The target is an Rrf2 family transcriptional regulator from an unclassified Treponema.

Target sequence: MVSAGTKYGLRFAVELAIRWGEGPIDAASAAKKRGIPESYLRKIASALRKTGLVAADRGQAGGYRLNLPPSSISVLDIYDALETPGSVPAGKPDPVDACWESFERELRERLGGTSLEDIARSFPEGPSDWNI

Starting minibinder sequence: SGEALEIVRSAPDLDKEEVIAAGERLVRLPLTKEEVDELVEEILRRIKGASPEVIAKYEEILLKLIEAGRKQGLIDLKEADEMFKRFQAVAEAN

Computed backbone of the complex, before any changes:
């Protein structure tokens, strides 16, 4: 299960990936395009900047861009940047712990195997310039 | 809907994963514009003086309520942003 914050953060990162190479994307434009409350998007952008995944060019007024190519940023990178680890079911130290660890490992492998470029290819505006 | 109100009322008692699951259920509930507005007001009242942990739980619920209202055509993006700004203002006043 992923929080609303992680879902919105992924939408934002994918928008930056779709527009990779087109210059910085302003917060209002990205929020409108992906249906994200603008004030919440700015909170997400701040969190992603702190991890180095996103940069604000000439401050937030200049817009946002990815610091790495979309092919080099995984969904797991976004997940780890935005999910808080306090959702651990630590109150159950029984056979369920082993099952949970296995599930988490599988989830992390799947998330780490999916790049922002992979997701961007699913959008109508995505990879047309990249595929040429 | 009574289920949506129960989700809002129960949020502080749920752990983080249960709150996420409750939010996913909220997105599927049929709502009216009036119900969305009333639930936002209820959330704002419940976060006054609340702990950071409780505020985080209500942030998840609010974002899902906004998603539900947007999907059902009950609120536009400007209204959604204003709802979140009000949430932030109350949370920061704590």
């Amino acid at each position: 299960m992923v929080s609303a914050g992680t879902k919105y953060g992924l939408r934002f990162a994918v928008e930056l990936a779709i527009r990779w190479g087109e210059g910085p994307i302003d917060a209002a434009s990205a929020a409108k395009k992906r249906g994200i409350p603008e004030s919440y998007l700015r909170k997400i952008a701040s969190a992603l900047r702190k991890t180095g995944l996103v940069a604000a060019d000439r401050g937030q007024a200049g817009g946002y861009r990815l610091n790495l190519p979309p092919s080099s940023i995984s969904v797991l990178d976004i997940y780890d940047a935005l999910e808080t680890p306090g959702s651990v079911p630590a109150g159950k130290p029984d056979p369920v712990d082993a099952c949970w660890e296995s599930f988490e490992r599988e989830l992390r492998e799947r998330l780490g195997g999916t790049s922002l470029e992979d997701i961007a290819r699913s959008f109508p505006e995505g990879p047309s310039d990249w595929n040429i | 809907s009574g289920e949506a109100l129960e989700i809002v009322r129960s949020a502080p008692d749920l752990d983080k994963e249960e709150v996420i699951a409750a939010g996913e259920r909220l997105v599927r509930l049929p709502l009216t514009k009036e119900e969305v507005d009333e639930l936002v007001e209820e959330i704002l009242r419940r976060i006054k003086g609340a702990s950071p942990e409780v505020i985080a739980k209500y942030e998840e619920i609010l974002l899902k309520l906004i998603e539900a209202g947007r999907k059902q055509g009950l609120i536009d993006l400007k209204e959604a942003d204003e709802m979140f700004k009000r949430f932030q203002a109350v949370a920061e006043a704590n």

All structures and binding effects here are computed predictions that still await experimental testing.

## Candidate 1: positions 20, 77 and 85

Three binder mutations, I to E at position 20, L to E at position 77 and K to R at position 85, are predicted to leave the complex's stability essentially unchanged. E20 still packs against target M1 and S3, but brings a negative charge near target E83. E77 gives up target G35 and I36 while keeping K32, whose positive charge may offer some compensation. R85 only grazes target S39. The starting design remains the running best.

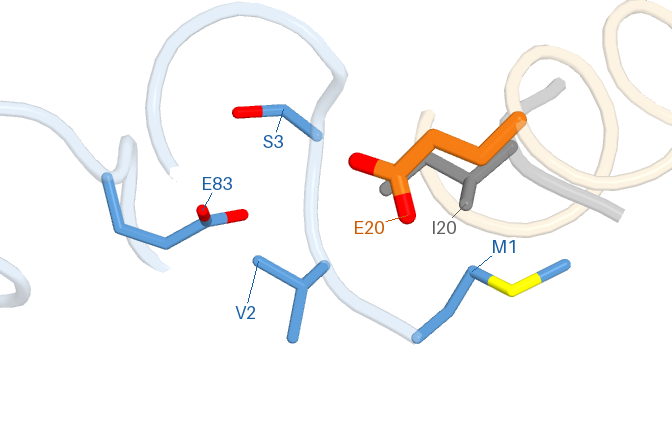
I to E at position 20 near target M1, V2, S3 and E83, with the old side chain gray, the new one orange and target residues blue. In every panel, a dashed line is a polar contact in that particular model; the text follows the consensus of the predictions, so the two can differ.

## Candidate 2: position 60

E to D at position 60 is predicted to stabilize the complex. This helix 4 residue stops packing against target A4, but keeps its contact with S3 and its hydrogen bond to the A4 backbone. The shorter side chain may make that bond with less loss of flexibility. This candidate becomes the running best.

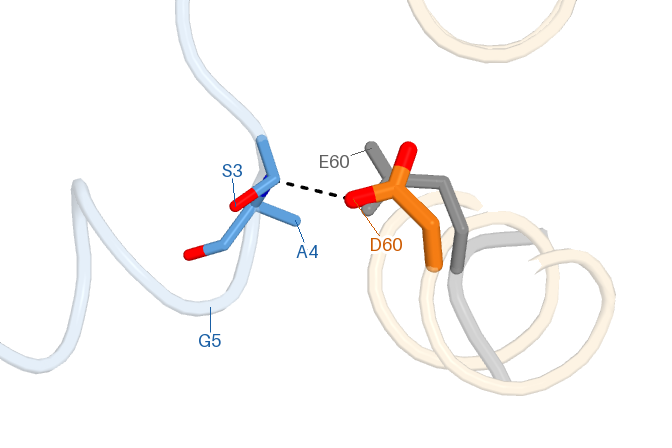
E to D at position 60, with target S3, A4 and G5.

## Candidate 3: positions 20 and 84

Combining I to M at position 20 with F to W at position 84 is predicted to destabilize the complex severely. In the running best, I20 rests on target M1, V2 and S3, and F84 on target S39 and Y40. No reliable binding arrangement emerges for the candidate. Flexible methionine or bulky tryptophan could spoil the fit, but their effects cannot be separated. Neither is kept.

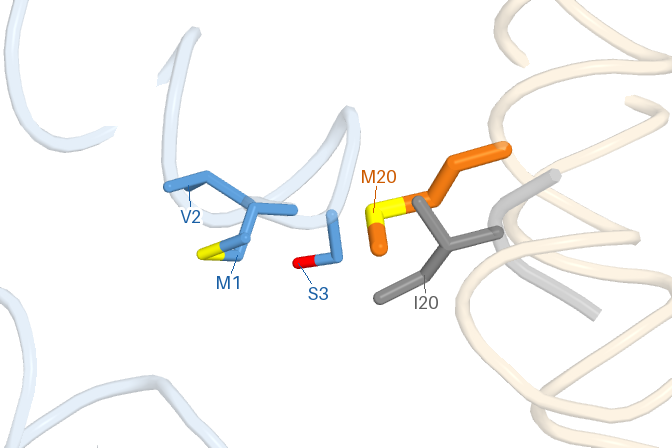
I to M at position 20, with target M1, V2 and S3.

## Candidate 4: positions 24, 60 and 81

With E to K at position 24, D to H at position 60 and D to N at position 81, strong destabilization is predicted, and the binder's placement becomes uncertain. Three carboxylates disappear together: E24 forms a salt bridge with target K7, D60 hydrogen-bonds to the target A4 backbone, and D81 to the backbone of target E38 and S39. Any of these losses could matter, and the set is dropped.

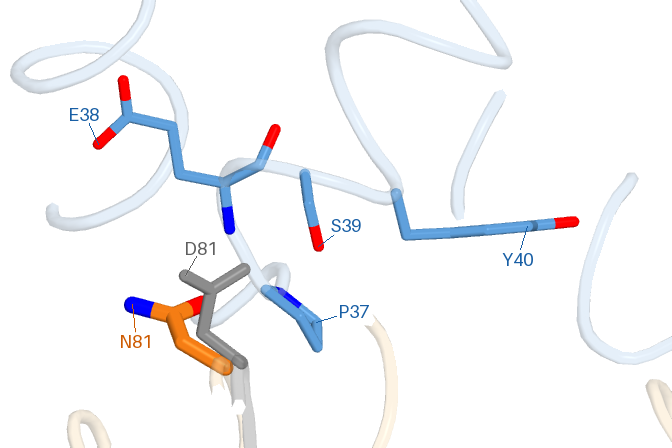
D to N at position 81, laid onto the earlier pose beside target P37, E38, S39 and Y40.

## Candidate 5: positions 17 and 63

The mutations E to W at position 17 and L to M at position 63 are together predicted to stabilize the complex. W17 only brushes target M1 and Y79. M63 keeps leucine's contacts with target A4, Y8 and Y40 and adds P37, perhaps because an unbranched chain adapts well to this surface. Binder E67 also gains a salt bridge with target K7. Neither mutation can take sole credit, and both enter the running best.

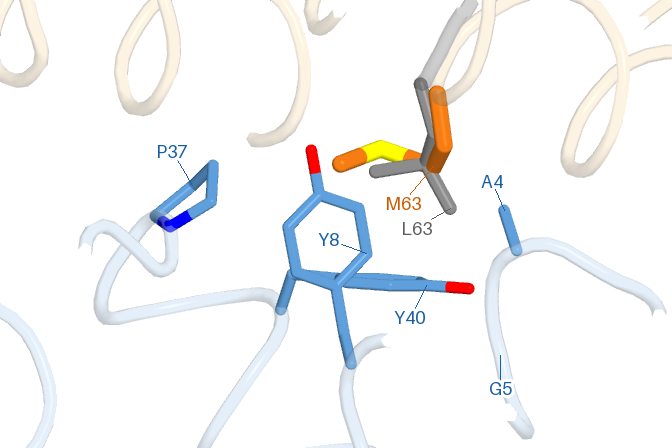
L to M at position 63, with target A4, G5, Y8, P37 and Y40.

## Candidate 6: positions 77 and 81

L to M at position 77, paired with D to I at position 81, is predicted to destabilize the complex greatly. In the running best, L77 covers target G35, I36 and P37, next to the hydrogen bonds of D81, which isoleucine's side chain cannot make. The candidate docks differently, with M77 against target L53, L68 and D77, and I81 against target G52, N67 and L68. It is set aside.

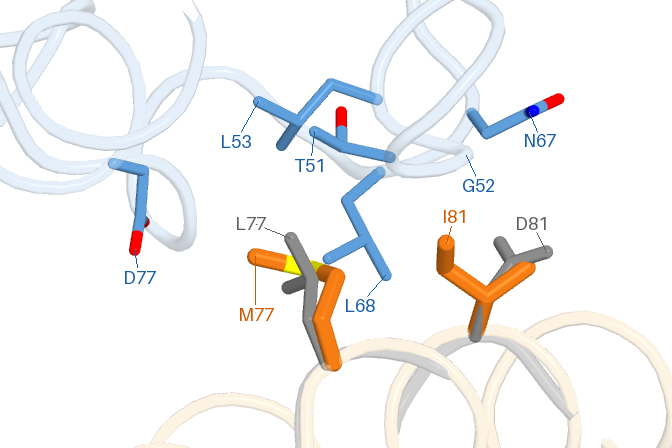
D to I at position 81 and L to M at position 77, with the old binder laid onto the new pose near target G52, L53, N67 and L68.

## Candidate 7: position 81

On its own, D to S at position 81 is predicted to destabilize the complex sharply. D81, in helix 5, hydrogen-bonds to the backbone of target E38 and S39 and to the S39 side chain. These residues begin a helix, where exposed backbone NH groups suit a carboxylate. Short, neutral serine probably cannot replace this anchor, and the binder shifts, placing S81 by target G52 and N67. D81 stays.

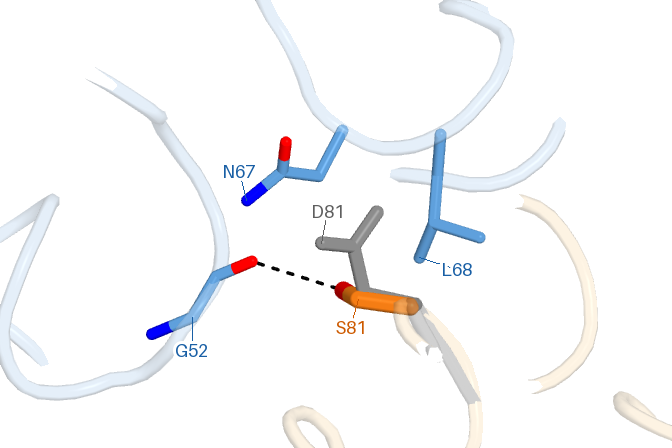
D to S at position 81, with the old binder laid onto the new pose near target G52, N67 and L68.

## Candidate 8: position 67

A large predicted destabilization follows from E to P at position 67, leaving no dependable model of the complex. The mutation removes the salt bridge to target K7. Proline also lacks the backbone NH that a helix needs, so it may distort helix 4, which carries D60 and M63. E67 is retained.

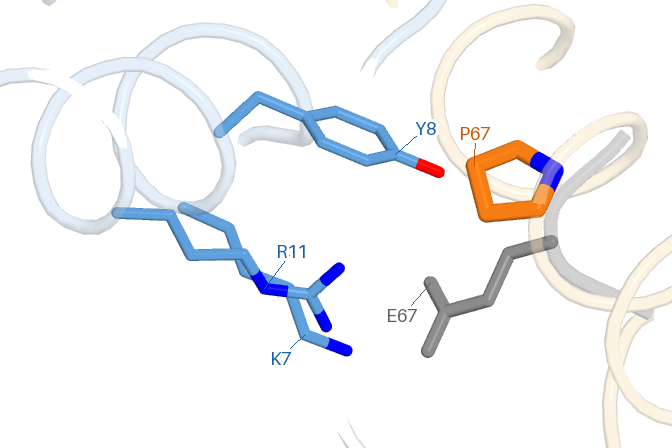
E to P at position 67, laid onto the earlier pose beside target K7, Y8 and R11.

## Candidate 9: positions 16, 21 and 67

This candidate carries K to R at position 16, A to G at position 21 and E to K at position 67, and is predicted to destabilize the complex heavily. Its docking is unresolved. R16 preserves the charge that pairs with target E83, but glycine may loosen helix 2 near target M1, and K67 would face a like charge in target K7. The cause is not isolated, and none is kept.

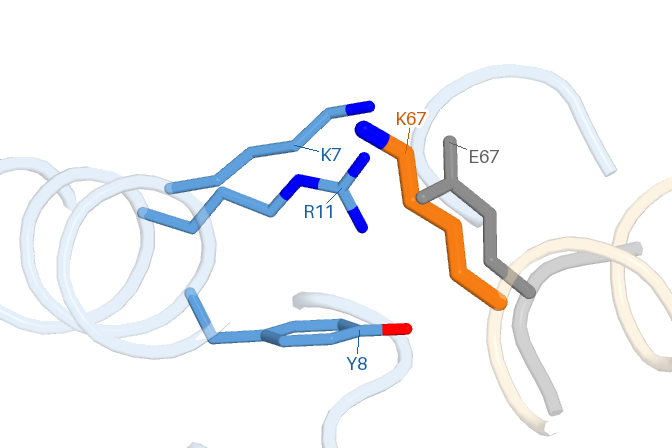
E to K at position 67, laid onto the earlier pose beside target K7, Y8 and R11.

## Candidate 10: position 77

L to G at position 77 is predicted to destabilize the complex substantially. Without a side chain, the position loses its hold on target G35, I36 and P37. Binder M63 also leaves target A4 and Y8, suggesting that the loss unsettles the neighboring helix. Leucine remains.

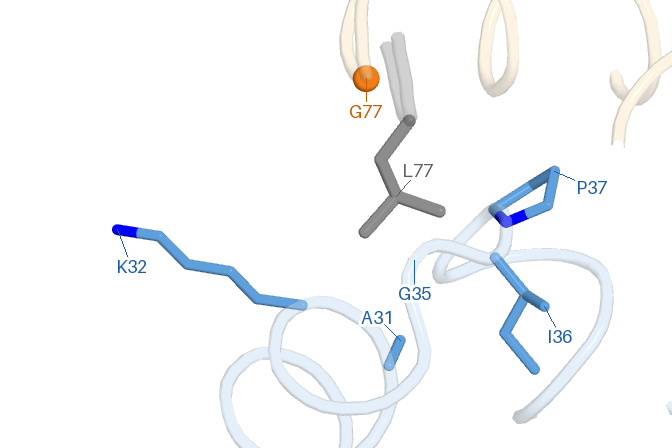
L to G at position 77, with target K32, G35, I36 and P37.

## Candidate 11: positions 77 and 80

Making L to Q at position 77 alongside A to F at position 80 is predicted to destabilize the complex markedly. Q77 hydrogen-bonds to the target G35 backbone, while F80 covers target I36 and P37, where alanine only skims P37. However, binder M63 loses target A4, Y8 and P37. The new contacts may come at the expense of established ones, and the pair is discarded.

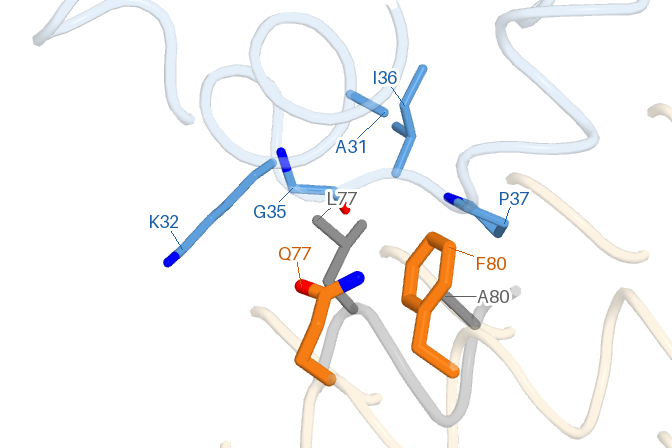
L to Q at position 77 and A to F at position 80, with target G35, I36 and P37.

## Candidate 12: positions 81, 84 and 88

D to R at position 81, F to L at position 84 and Q to N at position 88 are jointly predicted to destabilize the complex severely. No convincing pose is found. Arginine reverses the charge facing the target E38 and S39 backbone, and leucine removes the ring lying against target S39 and Y40. Q88 has only a glancing contact with target K43 to lose. Losing D81 could suffice, given candidate 7. The running best stands.

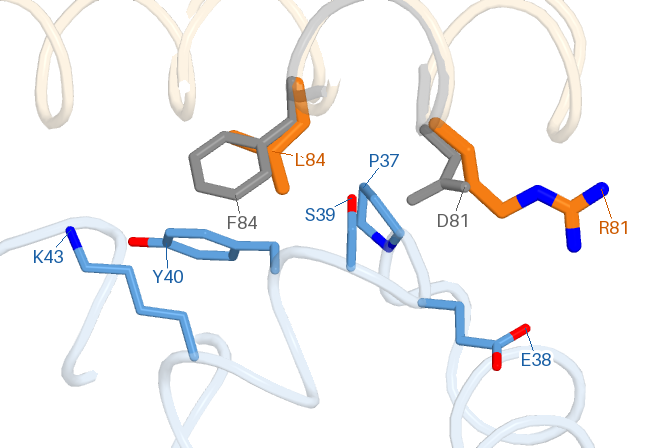
D to R at position 81 and F to L at position 84, laid onto the earlier pose beside target E38, S39, Y40 and K43.

## Candidate 13: position 77

For L to T at position 77, the prediction is strong destabilization. Threonine makes no lasting contact where leucine spans target G35 to P37, and binder M63 again loses target Y8. Reach may matter more than hydrophobicity alone, since the longer glutamate is tolerated in candidate 1, albeit with other mutations and in an earlier design. L77 stays.

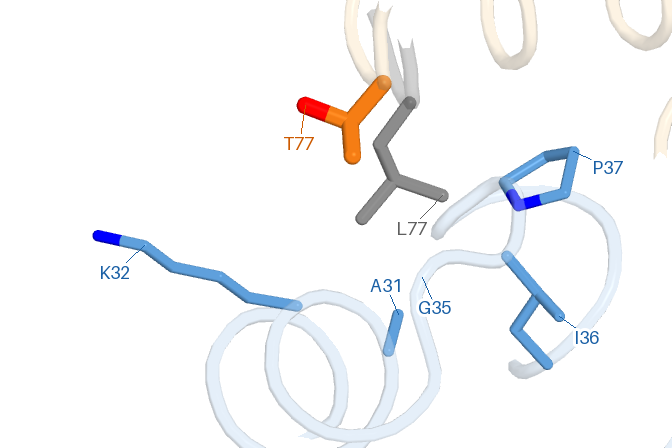
L to T at position 77, with target K32, G35, I36 and P37.

## Candidate 14: position 16

K to F at position 16 is predicted to have little effect on stability. The salt bridge to target E83 and hydrogen bond to the T84 backbone vanish, and F16 only grazes target S3, E83 and S87. Those bonds may contribute little, or a new one from binder K64 to the target V2 backbone may compensate. The running best keeps K16.

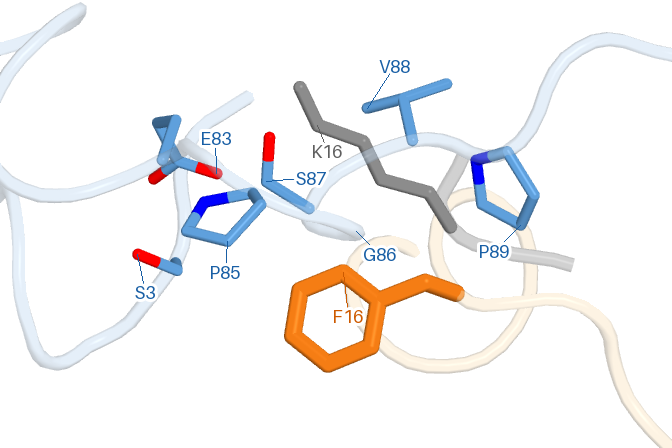
K to F at position 16, with target S3, E83 and S87.

## Candidate 15: positions 16 and 81

Together, K to Q at position 16 and D to S at position 81 are predicted to destabilize the complex greatly, with no well-defined docking. Glutamine cannot form the salt bridge to target E83, but candidate 14 tolerates that loss. The likelier cause is the missing carboxylate at target E38 and S39, as in candidate 7. Both mutations are dropped.

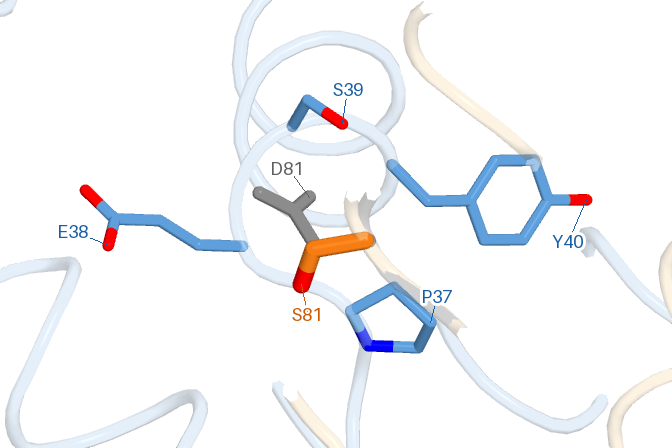
D to S at position 81, laid onto the earlier pose beside target P37, E38, S39 and Y40.

## Candidate 16: positions 15, 61 and 64

The combination of D to S at position 15, I to L at position 61 and K to W at position 64 is predicted to stabilize the complex. Positions 15 and 61 make no sustained target contact before or after. Where K64 packs only on target A4, W64 spreads across S3, A4 and K7, and binder D60 gains a hydrogen bond to the target G5 backbone. Binder M63 loses target A4, and E67 its bridge to target K7. The broad, uncharged ring plausibly helps, though it is not tested alone. All three join the running best.

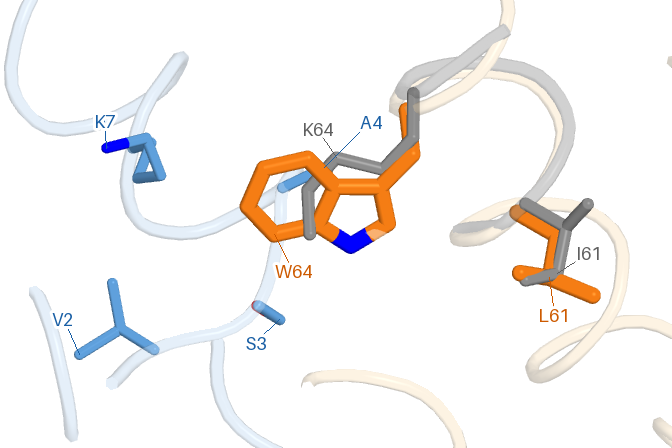
K to W at position 64 and I to L at position 61, with target V2, S3, A4 and K7.

## Candidate 17: position 63

M to Y at position 63 is predicted to destabilize the complex by a wide margin. Y63 keeps target Y8 and Y40 but trades P37 for A4. Binder D60 loses its bond to target G5, W64 leaves target S3, and E67 loses a salt bridge it now makes with target R11. The rigid ring may displace helix 4, so methionine is kept.

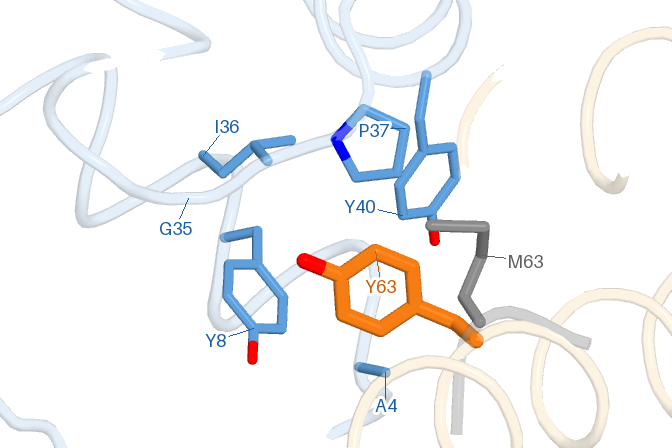
M to Y at position 63, with target A4, Y8, P37 and Y40.

## Candidate 18: positions 17, 63 and 70

Major destabilization is predicted for W to F at position 17, M to F at position 63 and R to L at position 70. F17 keeps target W100 and E104, which W17 now reaches, but loses M1. F63 touches the same residues as methionine, and position 70 stays marginal near target G35. Binder K16, E59 and D60 lose contacts with target Y79, Y40 and A4, respectively. A ring at 63 may again fit poorly, though the contacts do not settle the cause. The set is dropped.

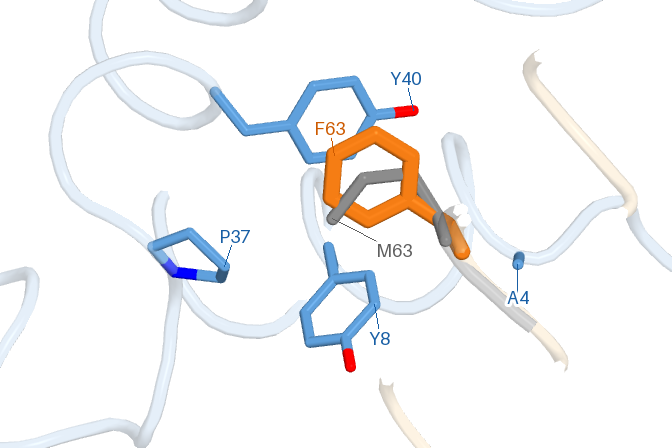
M to F at position 63, with target A4, Y8, P37 and Y40.

## What the predictions favor

The best design overall is candidate 16, which carries the mutations of candidates 2, 5 and 16. Its interface is modelled with confidence, and its complex is predicted to be far more stable than the starting one.

Final sequence: SGEALEIVRSAPDLSKWEVIAAGERLVRLPLTKEEVDELVEEILRRIKGASPEVIAKYEDLLMWLIEAGRKQGLIDLKEADEMFKRFQAVAEAN

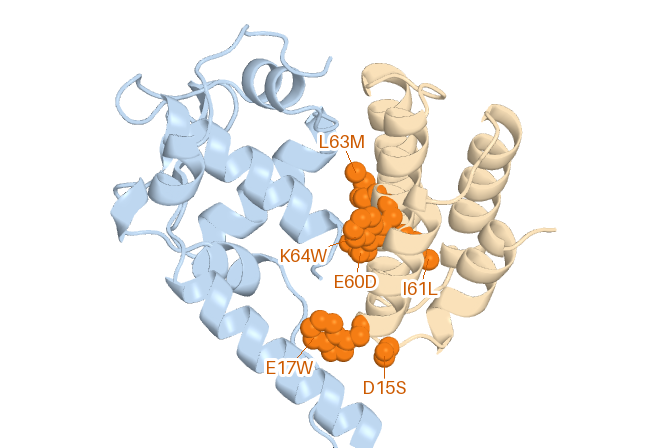
The final complex, with the target pale blue, the binder pale orange and side chains that differ from the start as orange spheres.

On binder helix 5, the predictions favor aspartate at 81, bonded to target E38 and S39, and a side chain at 77 long enough to reach the target, with leucine covering G35 to P37. F84 lies on target S39 and Y40, though it is never varied alone.

On helix 4, they favor a short carboxylate at 60 against the target A4 and G5 backbone, and a nonaromatic hydrophobic chain at 63 against target Y8, P37 and Y40. The best design also has tryptophan at 64 beside target S3, A4 and K7, and glutamates at 59 and 67 paired with target K43 and R11. On helix 2, W17 and I20 cover the target's N-terminus, while position 16 appears more forgiving.

The predictions argue against replacing D81, shrinking position 77 to glycine or threonine, placing tyrosine (and possibly phenylalanine) at 63, or putting proline at 67.